Q: The target is a YdeI/OmpD-associated family protein from Chloroflexota: MNNKLGQPVSDDLALAIQGNVQRLAMWRALRPSCQRGYVRLITEAKRPETRQRRIERVLKMTADYYQRHHQSHQETLKSSKIAS

The starting binder is a nanobody, numbered sequentially along its chain: QVQLVESGGGLVQAGGSLRLSCAASGFTFRVWRMEWYRQAPGKEREGVADISASGHGTRYADSVKGRFTISRDNAKNTVYLQMNSLKPEDTAVYYCNVLTLDSGGYFNDYWGQGTQVTVSA

The two are predicted to dock like this:
Amino acid sequence: MNNKLGQPVSDDLALAIQGNVQRLAMWRALRPSCQRGYVRLITEAKRPETRQRRIERVLKMTADYYQRHHQSHQETLKSSKIAS
Amino acid sequence: QVQLVESGGGLVQAGGSLRLSCAASGFTFRVWRMEWYRQAPGKEREGVADISASGHGTRYADSVKGRFTISRDNAKNTVYLQMNSLKPEDTAVYYCNVLTLDSGGYFNDYWGQGTQVTVSA
């Protein structure tokens, strides 16, 4: 699995994303610099425990970014549907 | 505002040396990897060297290994590129780069305006 610049995502991050349709969609909505920065955070961890914690953090940051962007969009759609 | 300002470029004869500096401000310099890139006319920008936040991890393009040395001074918020045994093919604009967070908390690439290095035969 590669980021938007054709660079490989780490194997463990790829496994966490590719097995979940929502995680994959949220990852793909990140701009290229964010994808590269998040991969760097994971690959720069030297210890397995730190690496796993950074993967979980990256997944949370990706989801928080997506929800903030889509929360504004979804709130607009929900408000329109409720009014109907 | 993230700001990167390169200096130390110039004209030098083949076999000579130059030391480039990049003064950084507007972000927490000591916790971010710093990088040098270069771009020759008509060519794509290419990575030259990078250095970890601590200064202990360095990487070099094969074309510059053994001739160039990247270093940093976290007290001065400055990264350096010592270029020795310069060749005409090292002629390029050299750019400092950091991948760090913008004001919204998202990763962005930041670039200096570059410094020209010209190596004459």

A: All structures and outcomes here are computed predictions, and real binding may differ.

Q: The first mutant is L101I, in the binder's CDR3 loop, where L101 has no steady contact with the target. Could it give the binder a tighter predicted hold?

A: No, a much looser predicted hold. The mutant has no reliable placement on the target. Isoleucine branches closer to the backbone and might disturb the loop, but the contacts don't explain the loss.

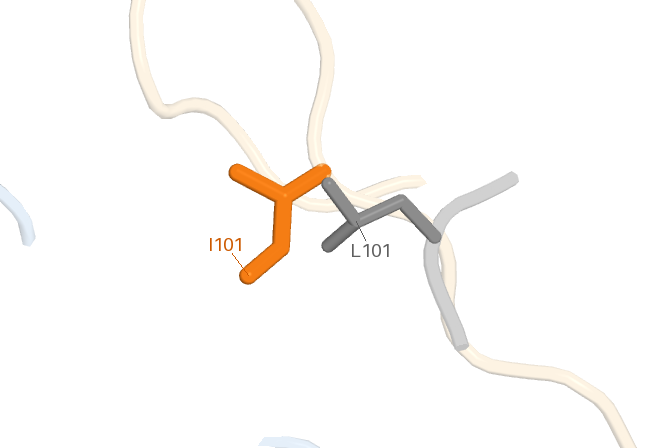
L101I, with no target residue near enough to draw; in the close-ups, old side chains are gray, new ones orange and target residues blue. Here and below, any dashes link polar atoms that lie close in one sampled model; the text follows the consensus of the predictions, so the two can differ.

Q: Also in CDR3, D102 forms a salt bridge with target R31. F107 packs against target S33, C34, G37, Y38 and L41, and its backbone hydrogen-bonds to R31 and S33. Give a verdict on D102Q with F107T: tighter, looser or the same?

A: Far looser, by prediction, with no dependable pose. Threonine is probably too small to cover the helical patch under the phenyl ring, and glutamine removes a charge, though the two effects can't be separated.

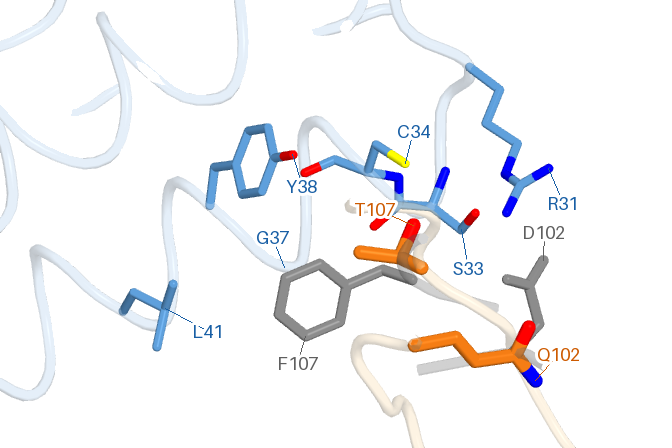
D102Q and F107T laid onto the earlier pose, with target R31, S33, C34, G37, Y38 and L41.

Q: Imagine a version differing from the running best only by G104A and N108D in CDR3. G104 has no steady target contact, and N108 grazes target R31 and S33. How would its affinity compare?

A: Higher predicted affinity, so this becomes the running best. A104 still has no steady contact, while D108 rests against R31. A negative charge plausibly suits that arginine, although the alanine could also contribute by stiffening the loop.

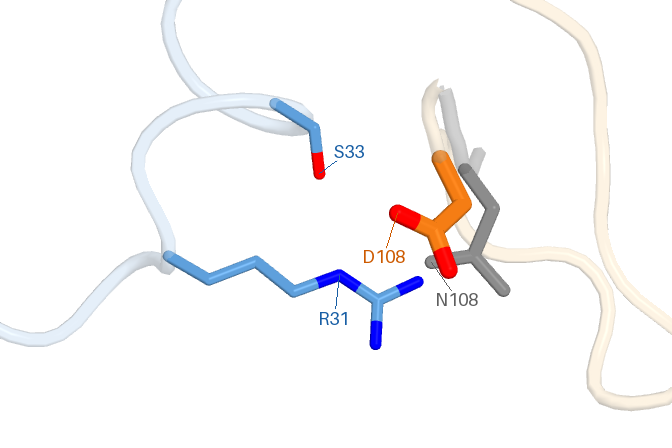
N108D beside target R31 and S33, with the old binder laid onto the new pose.

Q: In CDR3, Y106 packs against target C34 and Y65, and D109 makes a salt bridge with target R36. Claim: a mutant with Y106P and D109T binds about as well as the running best. True or false?

A: False; it is predicted to bind much worse, and its position becomes uncertain. Proline may bend the loop unfavorably, and threonine cannot keep the charge pairing. Either could be responsible.

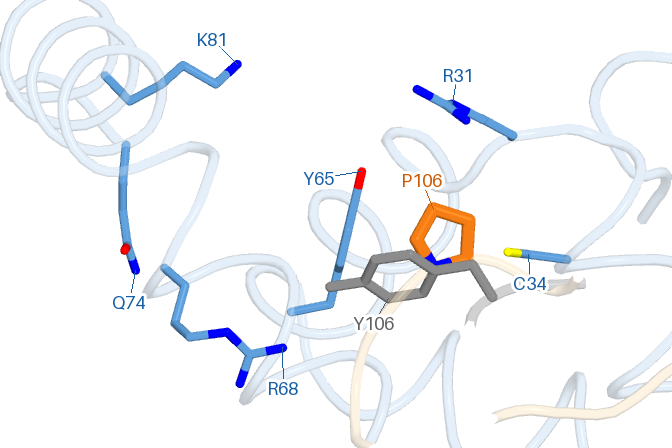
Y106P, with target residues including R31, C34, Y65 and R68.

Q: Neither T100 nor A104 in CDR3 touches the target consistently. Do T100L and A104E together strengthen binding?

A: Yes, predicted binding strengthens, and both are carried forward. L100 makes no steady contact, but E104 forms a salt bridge with target R68. The binder's G105 gains a backbone hydrogen bond to target Y38, and its Y106 now reaches target M61 and D64, while D102 loses its bridge to R31. The loop seems to settle differently, and neither mutation can take the credit alone.

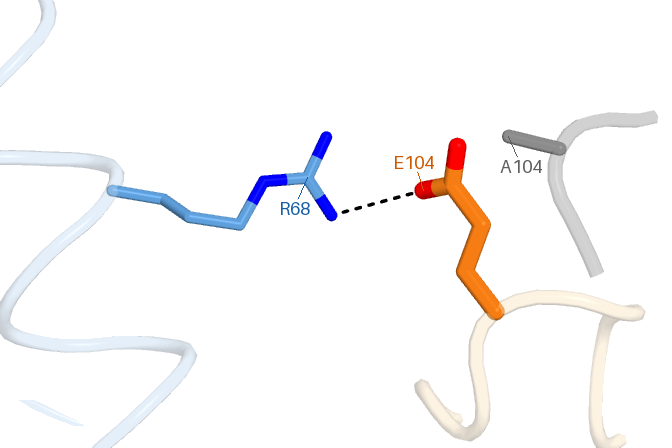
A104E beside target R68, with the old binder laid onto the new pose.

Q: The binder's Y106 now lies against target M61, Y65 and R68, with hydrogen bonds to D64 and R68. Is binding better after Y106V, or not?

A: Better, yes, in the prediction, making this the running best. V106 packs against C34 and Y65. E104 trades its salt bridge for a backbone hydrogen bond to R68, and F107 loses its backbone bond to R31. A compact hydrophobic side chain may fit this spot more easily, so the tyrosine's extra contacts appear dispensable.

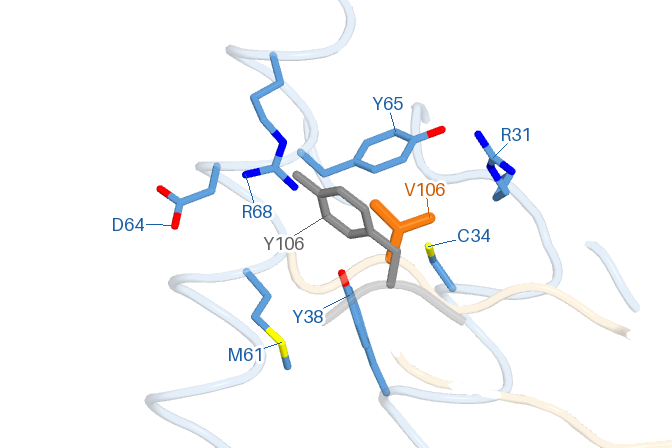
Y106V, with target residues including C34, M61, D64, Y65 and R68.

Q: The binder's F107 covers target C34, G37, Y38 and L41 and keeps its backbone bond to S33, while D109 pairs with target R36. Could F107M with D109N give a tighter hold?

A: No, the modelled hold is far looser, with no convincing placement. Methionine is hydrophobic but lacks a flat, rigid face, and asparagine has aspartate's shape without its charge. Either loss might matter.

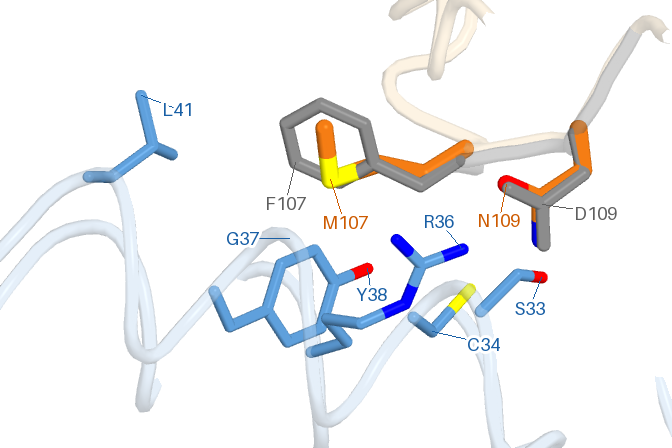
F107M and D109N laid onto the earlier pose, with target S33, C34, R36, G37, Y38 and L41.

Q: L99 in CDR3 sits against target S33, R36 and G37. What is the verdict on L99V: tighter, looser or the same?

A: Much looser, as predicted, and the binder no longer finds a clear pose. This lone mutation shows how sensitive the position is. Valine is shorter and branches earlier, so it probably can't match leucine's fit against the helix.

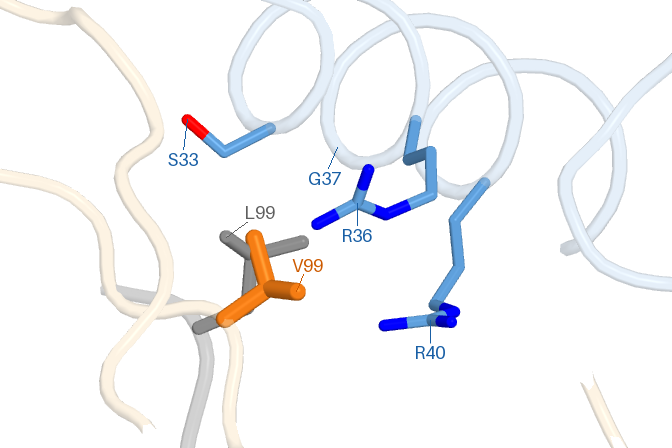
L99V, with target S33, R36, G37 and R40.

Q: The binder's G105 hydrogen-bonds to target Y38 through its backbone. Imagine the running best with only G105Y changed. How would the affinity compare?

A: Far lower predicted affinity. Y105 keeps the bond and adds packing against target M61, so the contacts don't account for the drop. Perhaps the loop needs a backbone shape that glycine adopts most easily.

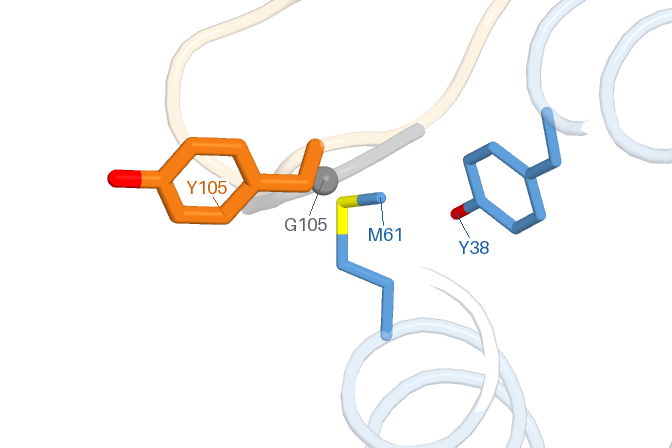
G105Y, with target Y38 and M61.

Q: The binder's L101 now brushes target R57 and M61, and G105 has its bond to Y38. Claim: L101V with G105D leaves binding about equal. True or false?

A: False; the mutant is expected to bind much worse. V101 has no steady contact. D105 keeps the Y38 bond, packs against M61 and forms a salt bridge with R57. Again, added contacts at 105 accompany a worse result, which fits a need for glycine, although L101V may share the blame.

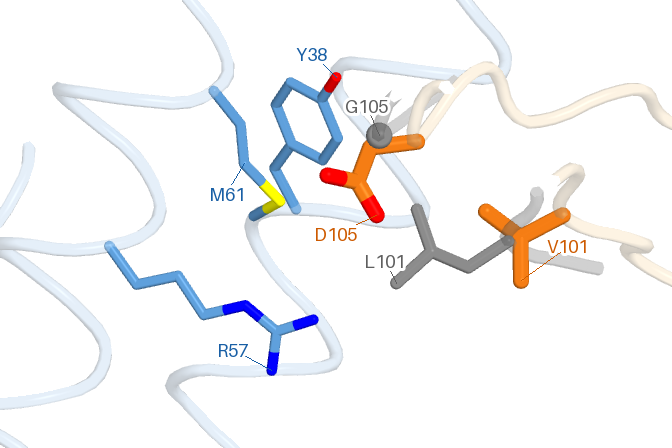
G105D and L101V, with target Y38, R57 and M61.

Q: L101I comes up again, now in the running best, where the leucine lightly touches target R57 and M61. Does it strengthen binding?

A: No, predicted binding stays about the same, and the leucine is kept. I101 just grazes M61. The same mutation was very damaging in the starting binder, so its effect seems to depend on the surrounding loop.

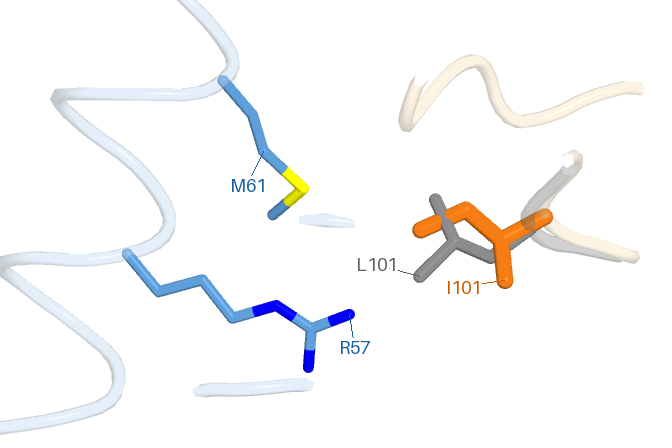
L101I, with target R57 and M61.

Q: Now L101I comes with F107L, replacing both the leucine at the edge of the interface and the ring over target C34, G37, Y38 and L41. Is binding better, or not?

A: It's far worse by prediction, with no trustworthy pose. Since L101I alone changes little in this background, F107L is the likely cause. Hydrophobicity alone seems insufficient at 107; the ring's shape probably matters.

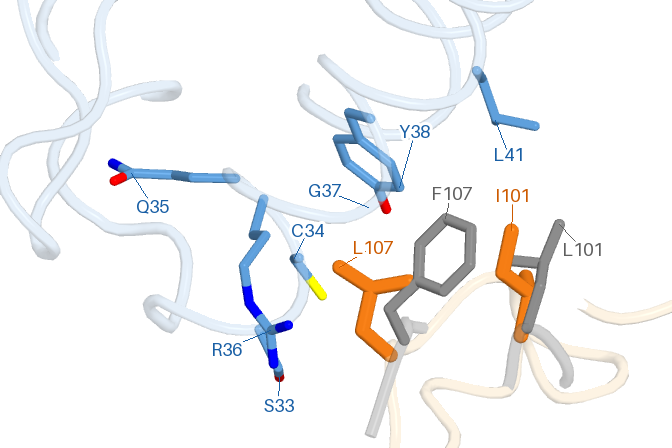
F107L and L101I laid onto the earlier pose, with target residues including C34, G37, Y38 and L41.

Q: The binder's L99 meets target S33, R36 and G37, and F107 covers the adjoining patch around G37 and Y38. Could L99W with F107H tighten the hold?

A: No, the computed hold is much looser, and the placement is unresolved. Tryptophan may crowd the helix, while histidine offers a smaller, more polar ring to a largely nonpolar surface. Their shares are unknown.

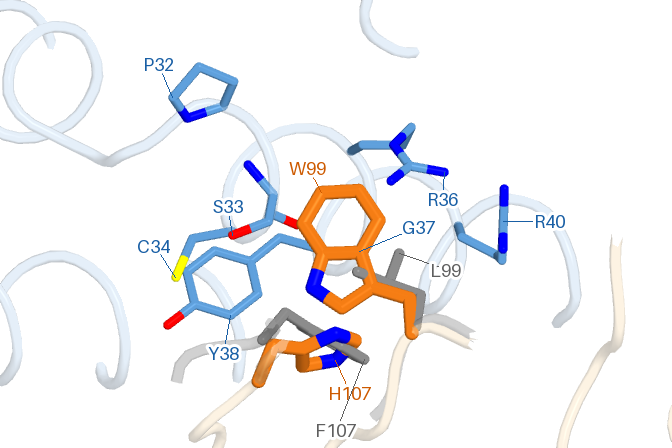
F107H and L99W laid onto the earlier pose, with target residues including S33, C34, R36, G37 and Y38.

Q: The binder's E104 hydrogen-bonds to target R68 through its backbone. Your verdict on E104G: tighter, looser or the same?

A: About the same in the prediction, so E104 stays. Glycine makes the same backbone bond, which suggests that the glutamate side chain adds little in this version of the loop.

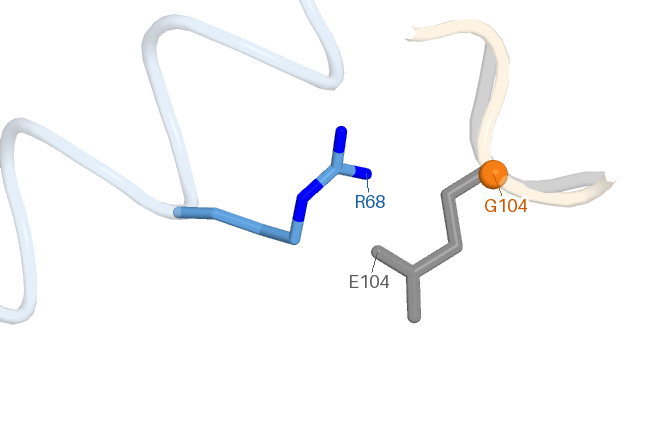
E104G, with target R68.

Q: Imagine L99I and F107M together, changing the binder's leucine against target S33, R36 and G37 and its ring against C34, G37, Y38 and L41. How would affinity compare with the running best?

A: Much lower predicted affinity, without a well-defined pose. Both positions remain hydrophobic, so shape is the likely problem. Isoleucine branches early, as valine does, and methionine has no ring, but neither is isolated here.

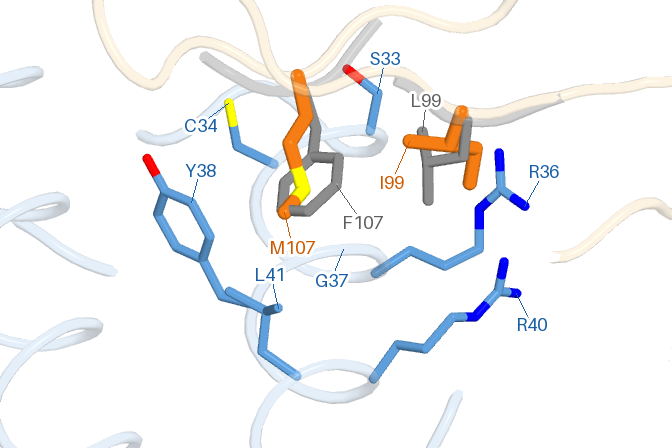
F107M and L99I laid onto the earlier pose, with target residues including S33, R36, G37, Y38 and L41.

Q: L99F and F107W enlarge the same binder residues, which flank target G37. Claim: this mutant and the running best bind about equally. True or false?

A: False; modelled binding is far worse, and no pose can be trusted. Target G37 has no side chain, allowing a close approach to the helix, and bulkier rings may spoil that fit. One mutation or both could be at fault.

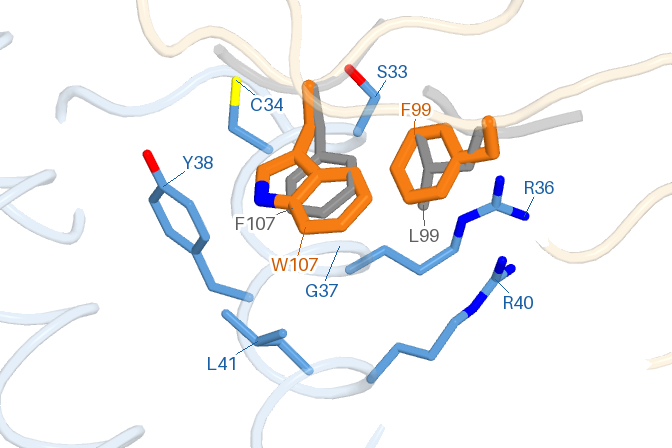
F107W and L99F, with target residues including S33, C34, R36, G37, Y38 and L41.

Q: Which design is best overall?

A: The one carrying T100L, G104E, Y106V and N108D. It is predicted to bind far better than the start, with moderate confidence in its interface. Its sequence is: QVQLVESGGGLVQAGGSLRLSCAASGFTFRVWRMEWYRQAPGKEREGVADISASGHGTRYADSVKGRFTISRDNAKNTVYLQMNSLKPEDTAVYYCNVLLLDSEGVFDDYWGQGTQVTVSA

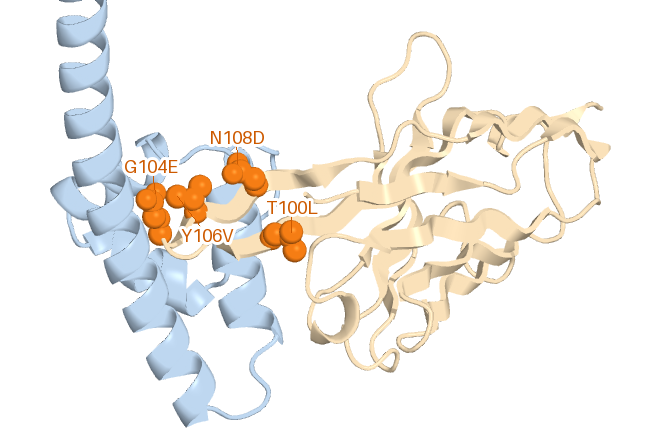
The final complex, with the target pale blue, the binder pale orange and side chains that differ from the start as orange spheres.

Q: What does this target want from a binder?

A: The predictions favor closely fitted hydrophobic residues on the helix around target G37, namely leucine at binder position 99 and phenylalanine at 107. Every mutant altering either fares much worse, though 107 never changes alone. They also favor glycine at 105, bonded to target Y38, and a compact valine at 106 against target C34 and Y65. Position 104 reaches target R68 through its backbone and accepts glutamate or glycine.

Around this core, acidic residues meet the target's arginines: binder D108 pairs with R31, D109 with R36, and E35 in CDR1 with R40. Binder R33 pairs with target E44, although it and R59 in CDR2 sit near the like-charged R40. None of these pairings is tested in isolation.

The predictions argue against resizing or reshaping 99 and 107 and against adding a side chain at 105, even one that gains contacts. Less certainly, they disfavor proline at 106 and removing the charge at 109.